Scientist: The target is an Rrf2 family transcriptional regulator from Myxococcota: MLRLSNRGRYALRAVFDLALHGEAPVQVRDVATRQRIPLRFLEQIFQLLKRGGLVDSKRGPRGGFSLAREPDEMRLGDVLRAVEGPVVLAEKTAARRPRRAAKRDKSDKRDEVDARDVTDAVLADLSRSVEQCFDGITVQDLCARGERVALAARARTASTPYVI

The starting binder is: EKEEEYSIDSRLILVRIRFEVRKFKGNRELYRKLRELLRRLYRAPSSEGIKILEEMAEVLKKHGEGDFSKEDVRELLEAAAELKEELKAEQ

A model of the two together, with the target as the first chain:
Amino acid sequence: MLRLSNRGRYALRAVFDLALHGEAPVQVRDVATRQRIPLRFLEQIFQLLKRGGLVDSKRGPRGGFSLAREPDEMRLGDVLRAVEGPVVLAEKTAARRPRRAAKRDKSDKRDEVDARDVTDAVLADLSRSVEQCFDGITVQDLCARGERVALAARARTASTPYVI
Amino acid sequence: EKEEEYSIDSRLILVRIRFEVRKFKGNRELYRKLRELLRRLYRAPSSEGIKILEEMAEVLKKHGEGDFSKEDVRELLEAAAELKEELKAEQ
């Protein structure tokens, strides 16, 4: 089962929160409170986002963090790469080299394809596909979906007493 | 103090208004006015939001014959009207 780390999930909530507050800097503590993110983790996340060029920081009494790009110019893939690195489903570096590079064994070529080479290649392809999915969604798209979620929640509340 | 903040639902519409305002970058004077109004929306108490949105609508009305697609003007006016309705429902 695939799941984002807590850092990835918190980073997405943090940039969503910044988008909701426009261009004005937002204090880390306020984001942590609104989004229920542990303050120390959020501080680390903002440093990673700043290094990735996704947020700007300002000092002073009206300081804090703000998005460095417009919400429609910031992709979920950009956010996740800044805090987690690229999507990696396949074992890459510590694995042995494929013997296929030796190209000496014709009988091996036909009958002895290493299953790890096949499954790793598929997982590498899936890694790129997953990353492309994240790159197809912007922070603006998150906010647009938030509008739809809010509408759906109102419809449920109007017809059933389901809260939260 | 807390009753002067926008709800999350209102802020979601504000993000859409922000996006629609950027479509007017080709007219420097109009864009500057719209950007100023948008900054005021974000910084002002939510109780002032309806007045600011009415100012935004007036600016667009006076400029609606220019170089911009009627669709861009309509979409921004529509988003502004939606936020006004949201703010009225919250009051």
């Amino acid at each position: 089962m695939l799941r984002l780390s807590n850092r990835g999930r918190y980073a997405l909530r943090a940039v969503f929160d910044l988008a909701l507050h426009g261009e004005a800097p937002v204090q880390v503590r306020d984001v942590a409170t609104r989004q229920r993110i542990p303050l120390r983790f959020l501080e680390q996340i903002f440093q990673l986002l700043k290094r990735g060029g996704l947020v700007d920081s300002k000092r002073g009494p009206r300081g804090g963090f703000s998005l460095a790009r417009e919400p429609d110019e910031m992709r979920l893939g950009d956010v996740l790469r800044a805090v987690e690195g690229p999507v990696v489903l396949a074992e890459k570096t510590a694995a042995r080299r494929p013997r296929r590079a030796a190209k000496r064994d014709k009988s091996d070529k036909r009958d002895e394809v290493d299953a790890r080479d096949v499954t790793d290649a598929v997982l590498a392809d899936l890694s790129r596909s997953v990353e492309q999915c994240f790159d197809g969604i912007t922070v603006q798209d998150l906010c647009a979906r938030g509008e739809r979620v809010a509408l759906a929640a109102r419809a449920r509340t109007a017809s059933t007493p389901y809260v939260i | 103090e807390k009753e002067e903040e926008y709800s999350i639902d209102s802020r979601l519409i504000l993000v859409r208004i922000r996006f629609e305002v950027r479509k007017f970058k080709g007219n420097r004077e109009l864009y500057r006015k719209l950007r100023e109004l948008l900054r005021r929306l974000y910084r002002a108490p939510s109780s002032e939001g309806i007045k600011i949105l009415e100012e935004m609508a007036e600016v667009l009305k006076k400029h609606g014959e220019g170089d911009f697609s009627k669709e861009d003007v309509r979409e921004l006016l529509e988003a502004a009207a939606e936020l006004k309705e949201e703010l009225k429902a919250e009051q």

Colleague: Every structure and outcome here is a computed prediction rather than a measurement.

Scientist: The first trial is Ile8Phe, in the binder's first helix, where isoleucine rests against the target's Leu20. Is that bad news for predicted binding?

Colleague: No, neither good nor bad. The ring also reaches the target's Phe16, without evident benefit, so the parent sequence, our best so far, stays unchanged.

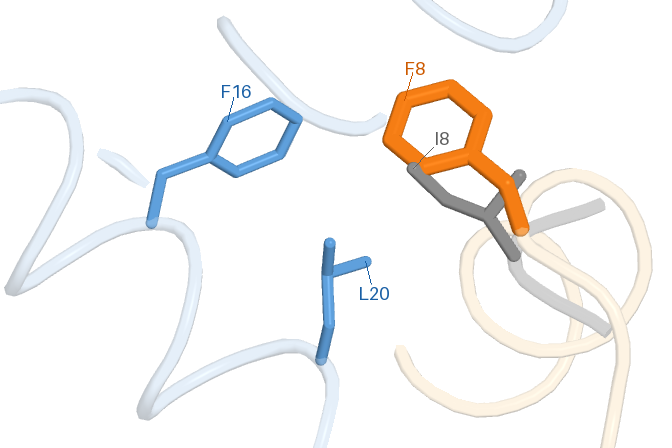
Ile8Phe beside target Phe16 and Leu20, with the old side chain gray, the new one orange and target residues blue. These views use one predicted model apiece and draw its polar contacts as dashes; some don't hold up in repeat predictions, and the text doesn't count them.

Scientist: Further along that helix, Phe19 lies against the target's Asp72 and Gln140. Does the Phe19Tyr variant lose affinity?

Colleague: No, predicted affinity is preserved. Tyrosine touches the same residues, and its hydroxyl seems to add little.

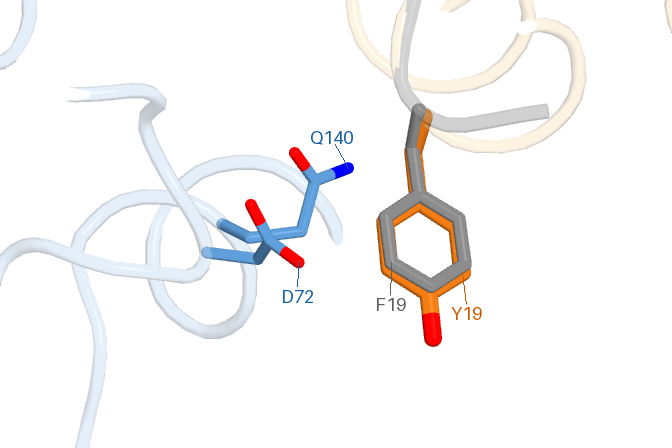
Phe19Tyr with target Asp72 and Gln140.

Scientist: The binder's Arg11 contacts the target's Leu20 and His21 and hydrogen-bonds to the Leu20 backbone. Is Arg11Leu a gain, a loss or neutral?

Colleague: A large predicted loss, with no reliable placement of the binder. Leucine's side chain cannot donate that hydrogen bond, which may be an anchor.

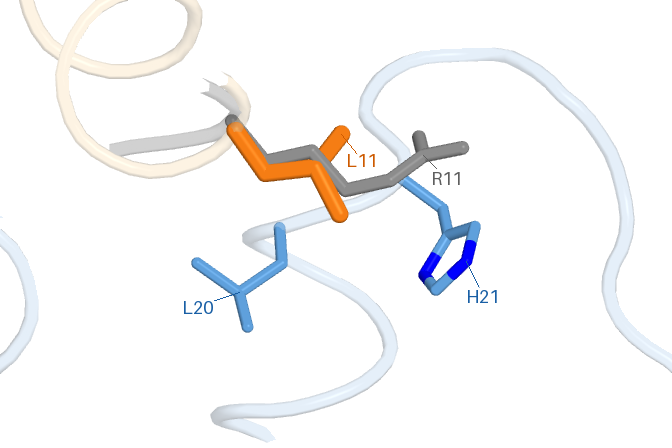
Arg11Leu with target Leu20 and His21.

Scientist: The binder's Arg18 touches the target's Gly22 and Pro71 and forms a salt bridge with Glu70. Would Arg18Lys bind any differently from the parent sequence?

Colleague: No, essentially no differently in the prediction. Lysine pairs with the target's Glu70 and Glu23, perhaps offsetting the lost Gly22 and Pro71 contacts.

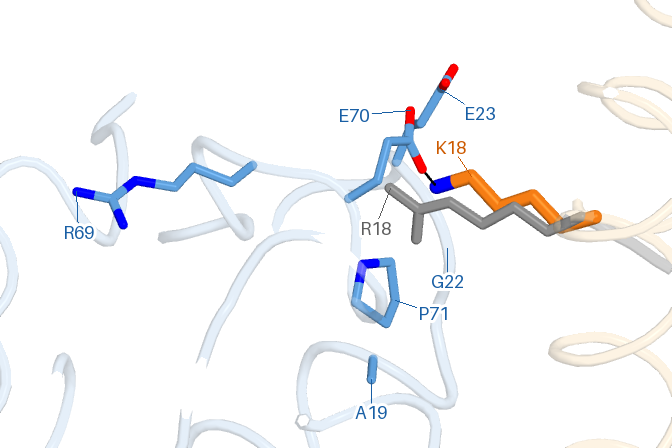
Arg18Lys among target Gly22, Glu23, Glu70 and Pro71.

Scientist: In the binder's second helix, Arg35 pairs with the target's Glu23. Does Arg35Lys reduce affinity?

Colleague: No, it leaves predicted affinity as is. The salt bridge survives, so either positive side chain seems to serve.

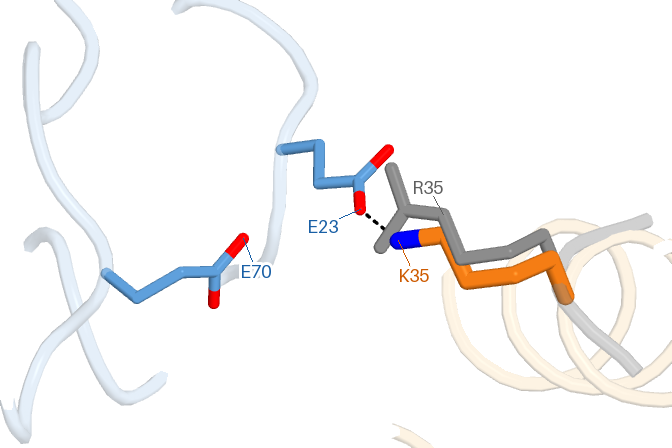
Arg35Lys with target Glu23 and Glu70.

Scientist: Back in the first helix, Arg22 leans on the target's Glu70 and forms salt bridges with Asp72 and Glu73. What happens to binding with Arg22Tyr?

Colleague: It is predicted to go down. Tyrosine touches Glu70 and hydrogen-bonds to Glu73, while the binder's Arg35 and Arg39 pick up salt bridges. Those apparently cannot replace a positive charge in this acidic cluster.

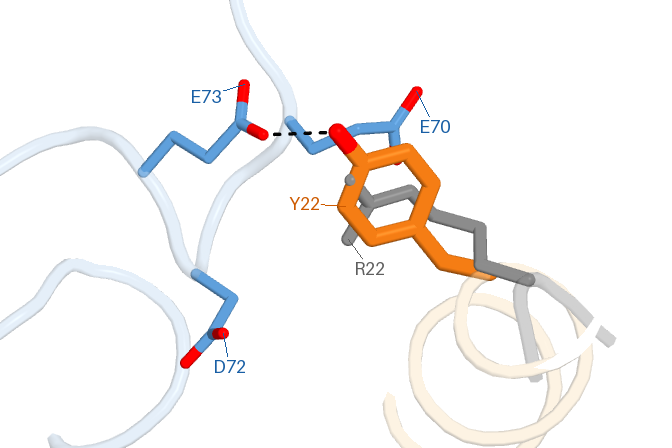
Arg22Tyr with target Glu70, Asp72 and Glu73.

Scientist: Is Arg18Ile bad news, at the binder position that meets the target's Gly22, Pro71 and Glu70?

Colleague: Yes, very bad news for predicted binding, and no dependable pose emerges. Isoleucine may be too greasy for these acidic surroundings, though that is a guess.

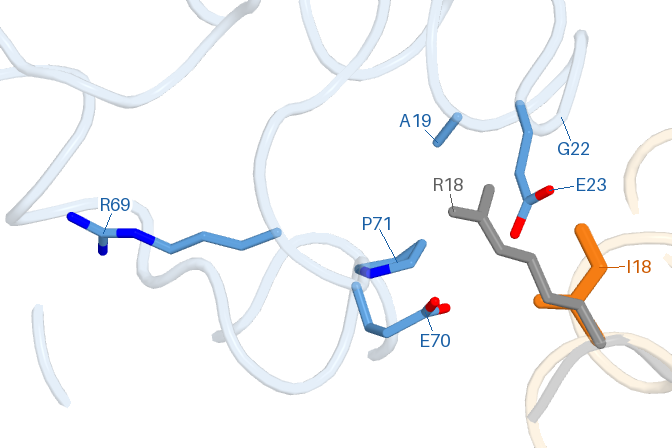
Arg18Ile overlaid on the parent's pose, near target Gly22, Glu70 and Pro71.

Scientist: The binder's Phe19 touches the target's Asp72 and Gln140, and Arg22 meets Glu70, Asp72 and Glu73. Does Phe19Leu+Arg22His lose affinity?

Colleague: Yes, predicted affinity falls sharply, and the binder's position becomes uncertain. Mostly uncharged histidine would give up salt bridges, as tyrosine did, but the two substitutions' effects cannot be separated.

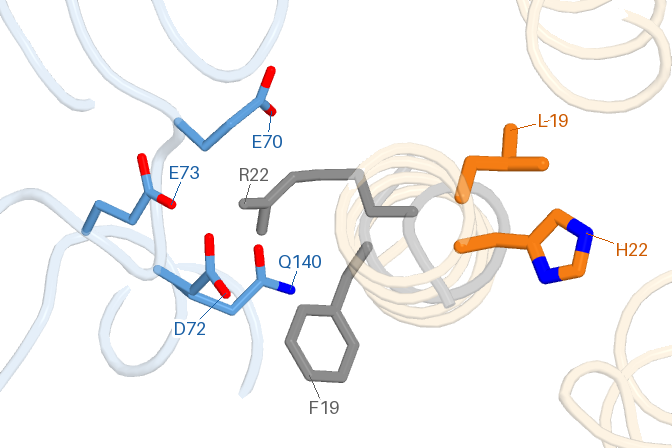
Phe19Leu+Arg22His overlaid on the parent's pose, with target Glu70, Asp72, Glu73 and Gln140.

Scientist: The binder's Val15 sits against the target's Leu20 and Cys143, and Arg18 against Gly22, Pro71 and Glu70. How would you label Val15Gln+Arg18Thr?

Colleague: Neutral for predicted binding. Glutamine keeps valine's contacts and hydrogen-bonds to the target's Gln140. Threonine makes no lasting contact, and the binder's Ile8 leaves Leu20. The new bond may compensate, or position 18 may simply tolerate polar residues. Either way, its charge is not always needed.

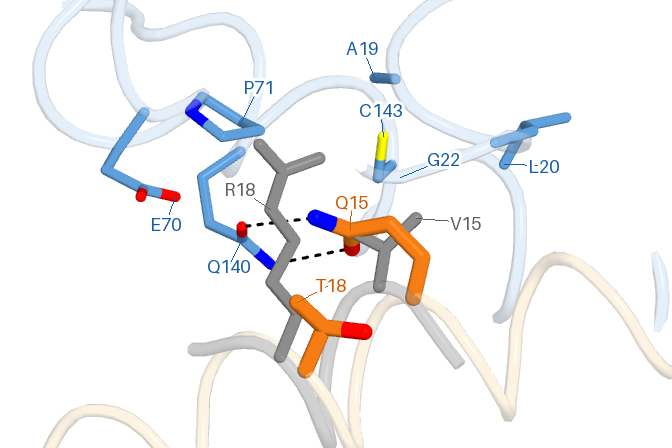
Val15Gln+Arg18Thr with target Leu20, Glu70, Pro71, Gln140 and Cys143.

Scientist: The binder's Arg16 lies along the target's Glu147 and forms a salt bridge with it. Would Arg16Asn change binding?

Colleague: Yes, it is predicted to bind far more weakly. Asparagine only grazes the target's Gln140, probably lacking the reach and charge to hold Glu147.

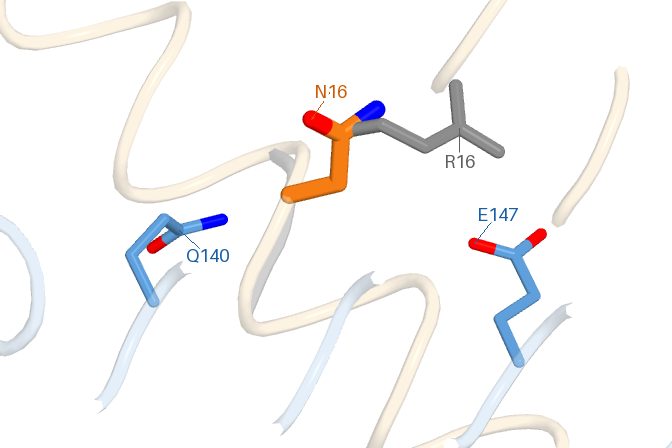
Arg16Asn with target Gln140 and Glu147.

Scientist: Early in the binder's first helix, Asp9 forms a salt bridge with the target's Arg154. Does Asp9Leu reduce affinity?

Colleague: No, it raises predicted affinity, and this becomes the parent sequence. Leucine settles against the target's Glu147, Ala150 and Leu151, and the binder's Arg18 gains a salt bridge to Glu23. Covering that largely nonpolar patch plausibly outweighs the lost ion pair.

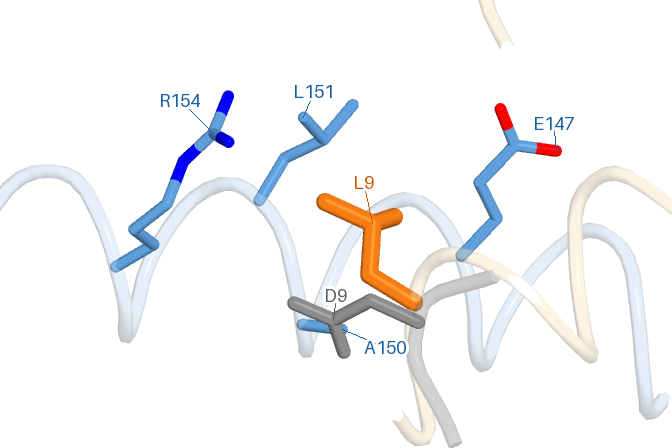
Asp9Leu with target Glu147, Ala150, Leu151 and Arg154.

Scientist: In this parent sequence, Arg16 pairs with the target's Glu147, and Phe19 touches Asp72 and Gln140. What happens with Arg16Lys+Phe19Tyr?

Colleague: Predicted binding stays put. Both substitutions preserve those contacts, suggesting lysine is long and positive enough for Glu147.

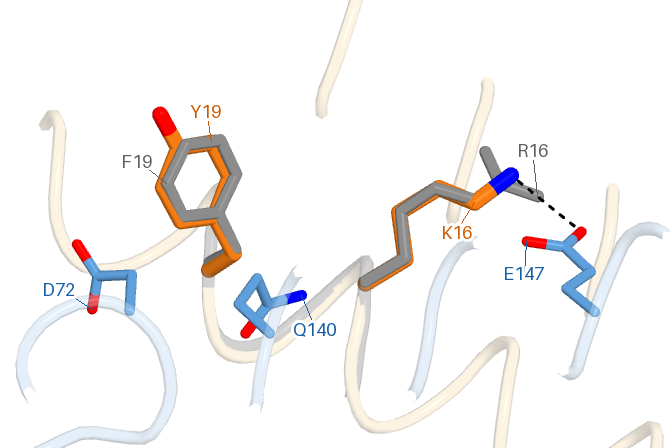
Arg16Lys+Phe19Tyr with target Asp72, Gln140 and Glu147.

Scientist: Is Arg16His bad news, at that same salt bridge to the target's Glu147?

Colleague: Yes, the predicted loss is large. Histidine only brushes Gln140 and Glu147, and the binder shifts. Its Ile8 loses the target's Leu20, and its Arg18 loses Glu23 and Pro71. As with asparagine, a shorter, largely neutral side chain seems inadequate.

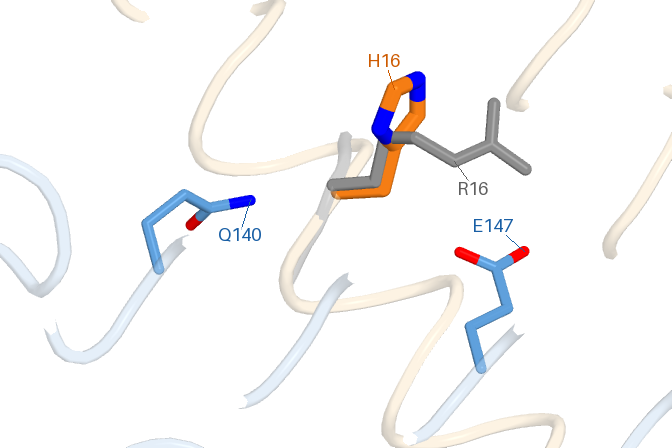
Arg16His with target Gln140 and Glu147.

Scientist: The binder's Ile8 touches the target's Leu20. Does the Ile8Met variant lose affinity?

Colleague: No, modelled affinity holds. Like phenylalanine, methionine adds the target's Phe16, so this spot seems to accept various hydrophobic shapes.

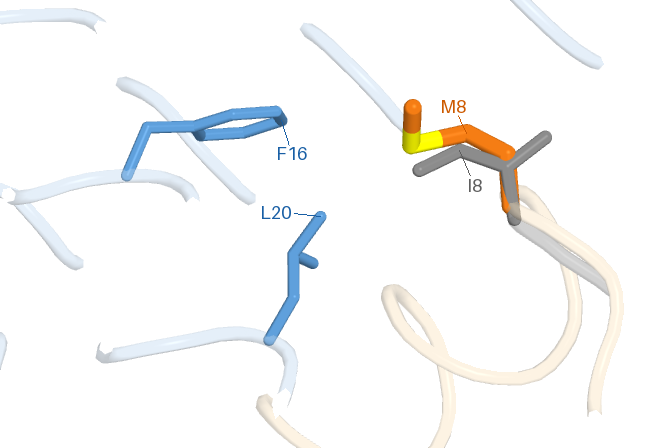
Ile8Met with target Phe16 and Leu20.

Scientist: The binder's Arg35 still pairs with the target's Glu23. With Leu9 present, is Arg35Lys a gain, a loss or neutral?

Colleague: Predicted neutral again. Lysine keeps the salt bridge, and the parent sequence retains arginine.

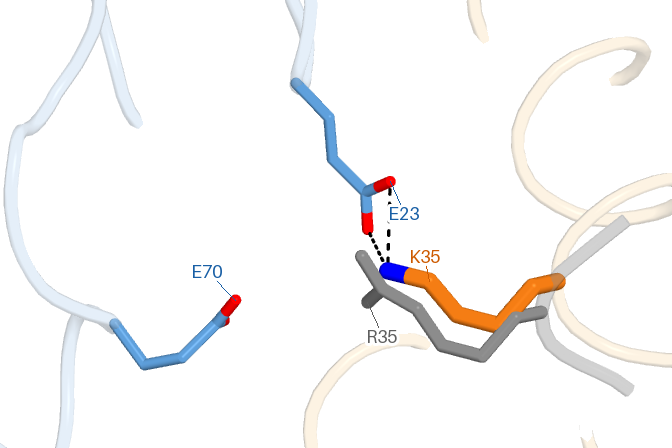
Arg35Lys with target Glu23 and Glu70.

Scientist: Tyr42, in the binder's second helix, contacts the target's His21 and Gly22. Met56, in the third, has no consistent target contact. Would Tyr42Phe+Met56Ile bind any differently?

Colleague: Yes, more strongly by prediction, and both substitutions enter the parent sequence. Phenylalanine keeps those contacts and adds the target's Leu20, while isoleucine stays off the interface. The binder's Arg39 replaces Arg18 in pairing with Glu23, and its Arg43 nears the target's like-charged Arg62. Dropping the hydroxyl may improve packing, but neither substitution can be credited alone.

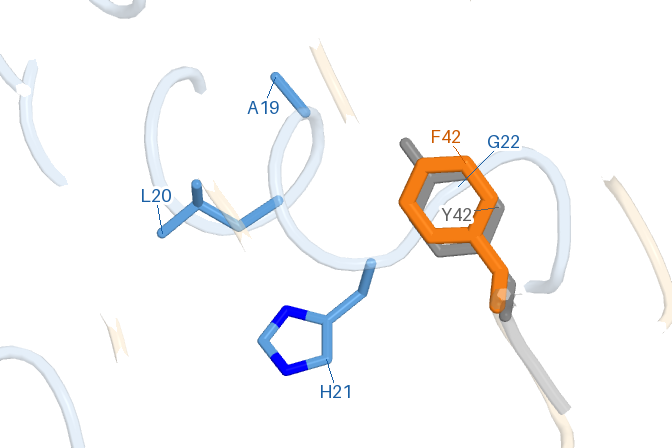
Tyr42Phe with target Ala19, Leu20, His21 and Gly22.

Scientist: The binder's Phe19 still rests on the target's Asp72 and Gln140. Does Phe19Gly reduce affinity?

Colleague: No, it raises predicted affinity and is carried forward. Glycine scarcely meets Gln140, but the binder's Arg22 now lies against Asp72, and its Arg43 no longer sits near the target's Arg62. Removing the ring may make room for Arg22, though glycine's usual cost to a helix makes this surprising.

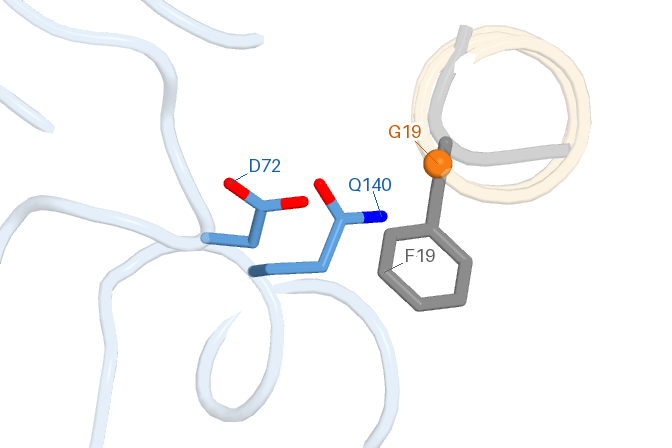
Phe19Gly with target Asp72 and Gln140.

Scientist: Which design is best overall?

Colleague: The one carrying Asp9Leu+Phe19Gly+Tyr42Phe+Met56Ile, with a confidently modelled interface and far better predicted binding than the start: EKEEEYSILSRLILVRIRGEVRKFKGNRELYRKLRELLRRLFRAPSSEGIKILEEIAEVLKKHGEGDFSKEDVRELLEAAAELKEELKAEQ

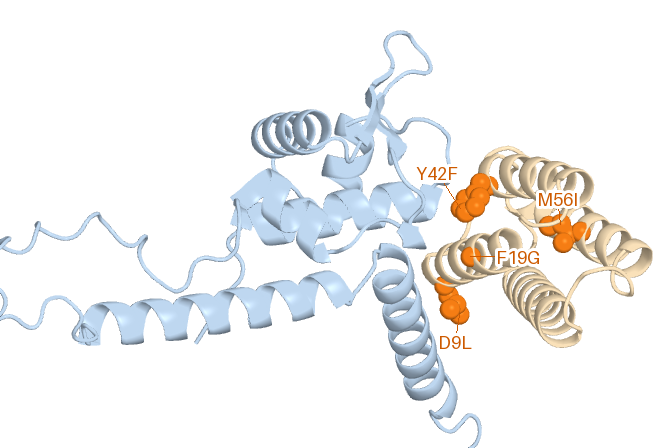
The final complex, with the target pale blue, the binder pale orange and side chains that differ from the start as orange spheres.

Scientist: What does this target want from a binder?

Colleague: The predictions favor a helix with hydrophobic contacts flanked by positive charges. Binder positions 8, 12 and 15 cover the target's Leu20, with 12 and 15 also meeting Cys143, although Leu12 is never varied. Leucine at 9 suits the target's Ala150 and Leu151, and phenylalanine at 42, seen only alongside Ile56, fits against Leu20 and His21.

They also favor arginine at 11 for the target's Leu20 backbone, arginine or lysine at 16 for Glu147, and arginine at 22 for Glu70, Asp72 and Glu73. Positions 18 and 35 accept either arginine or lysine, and glycine does better than phenylalanine at 19. Avoid trading the charges at 11, 16 or 22 for neutral side chains, and avoid isoleucine at 18.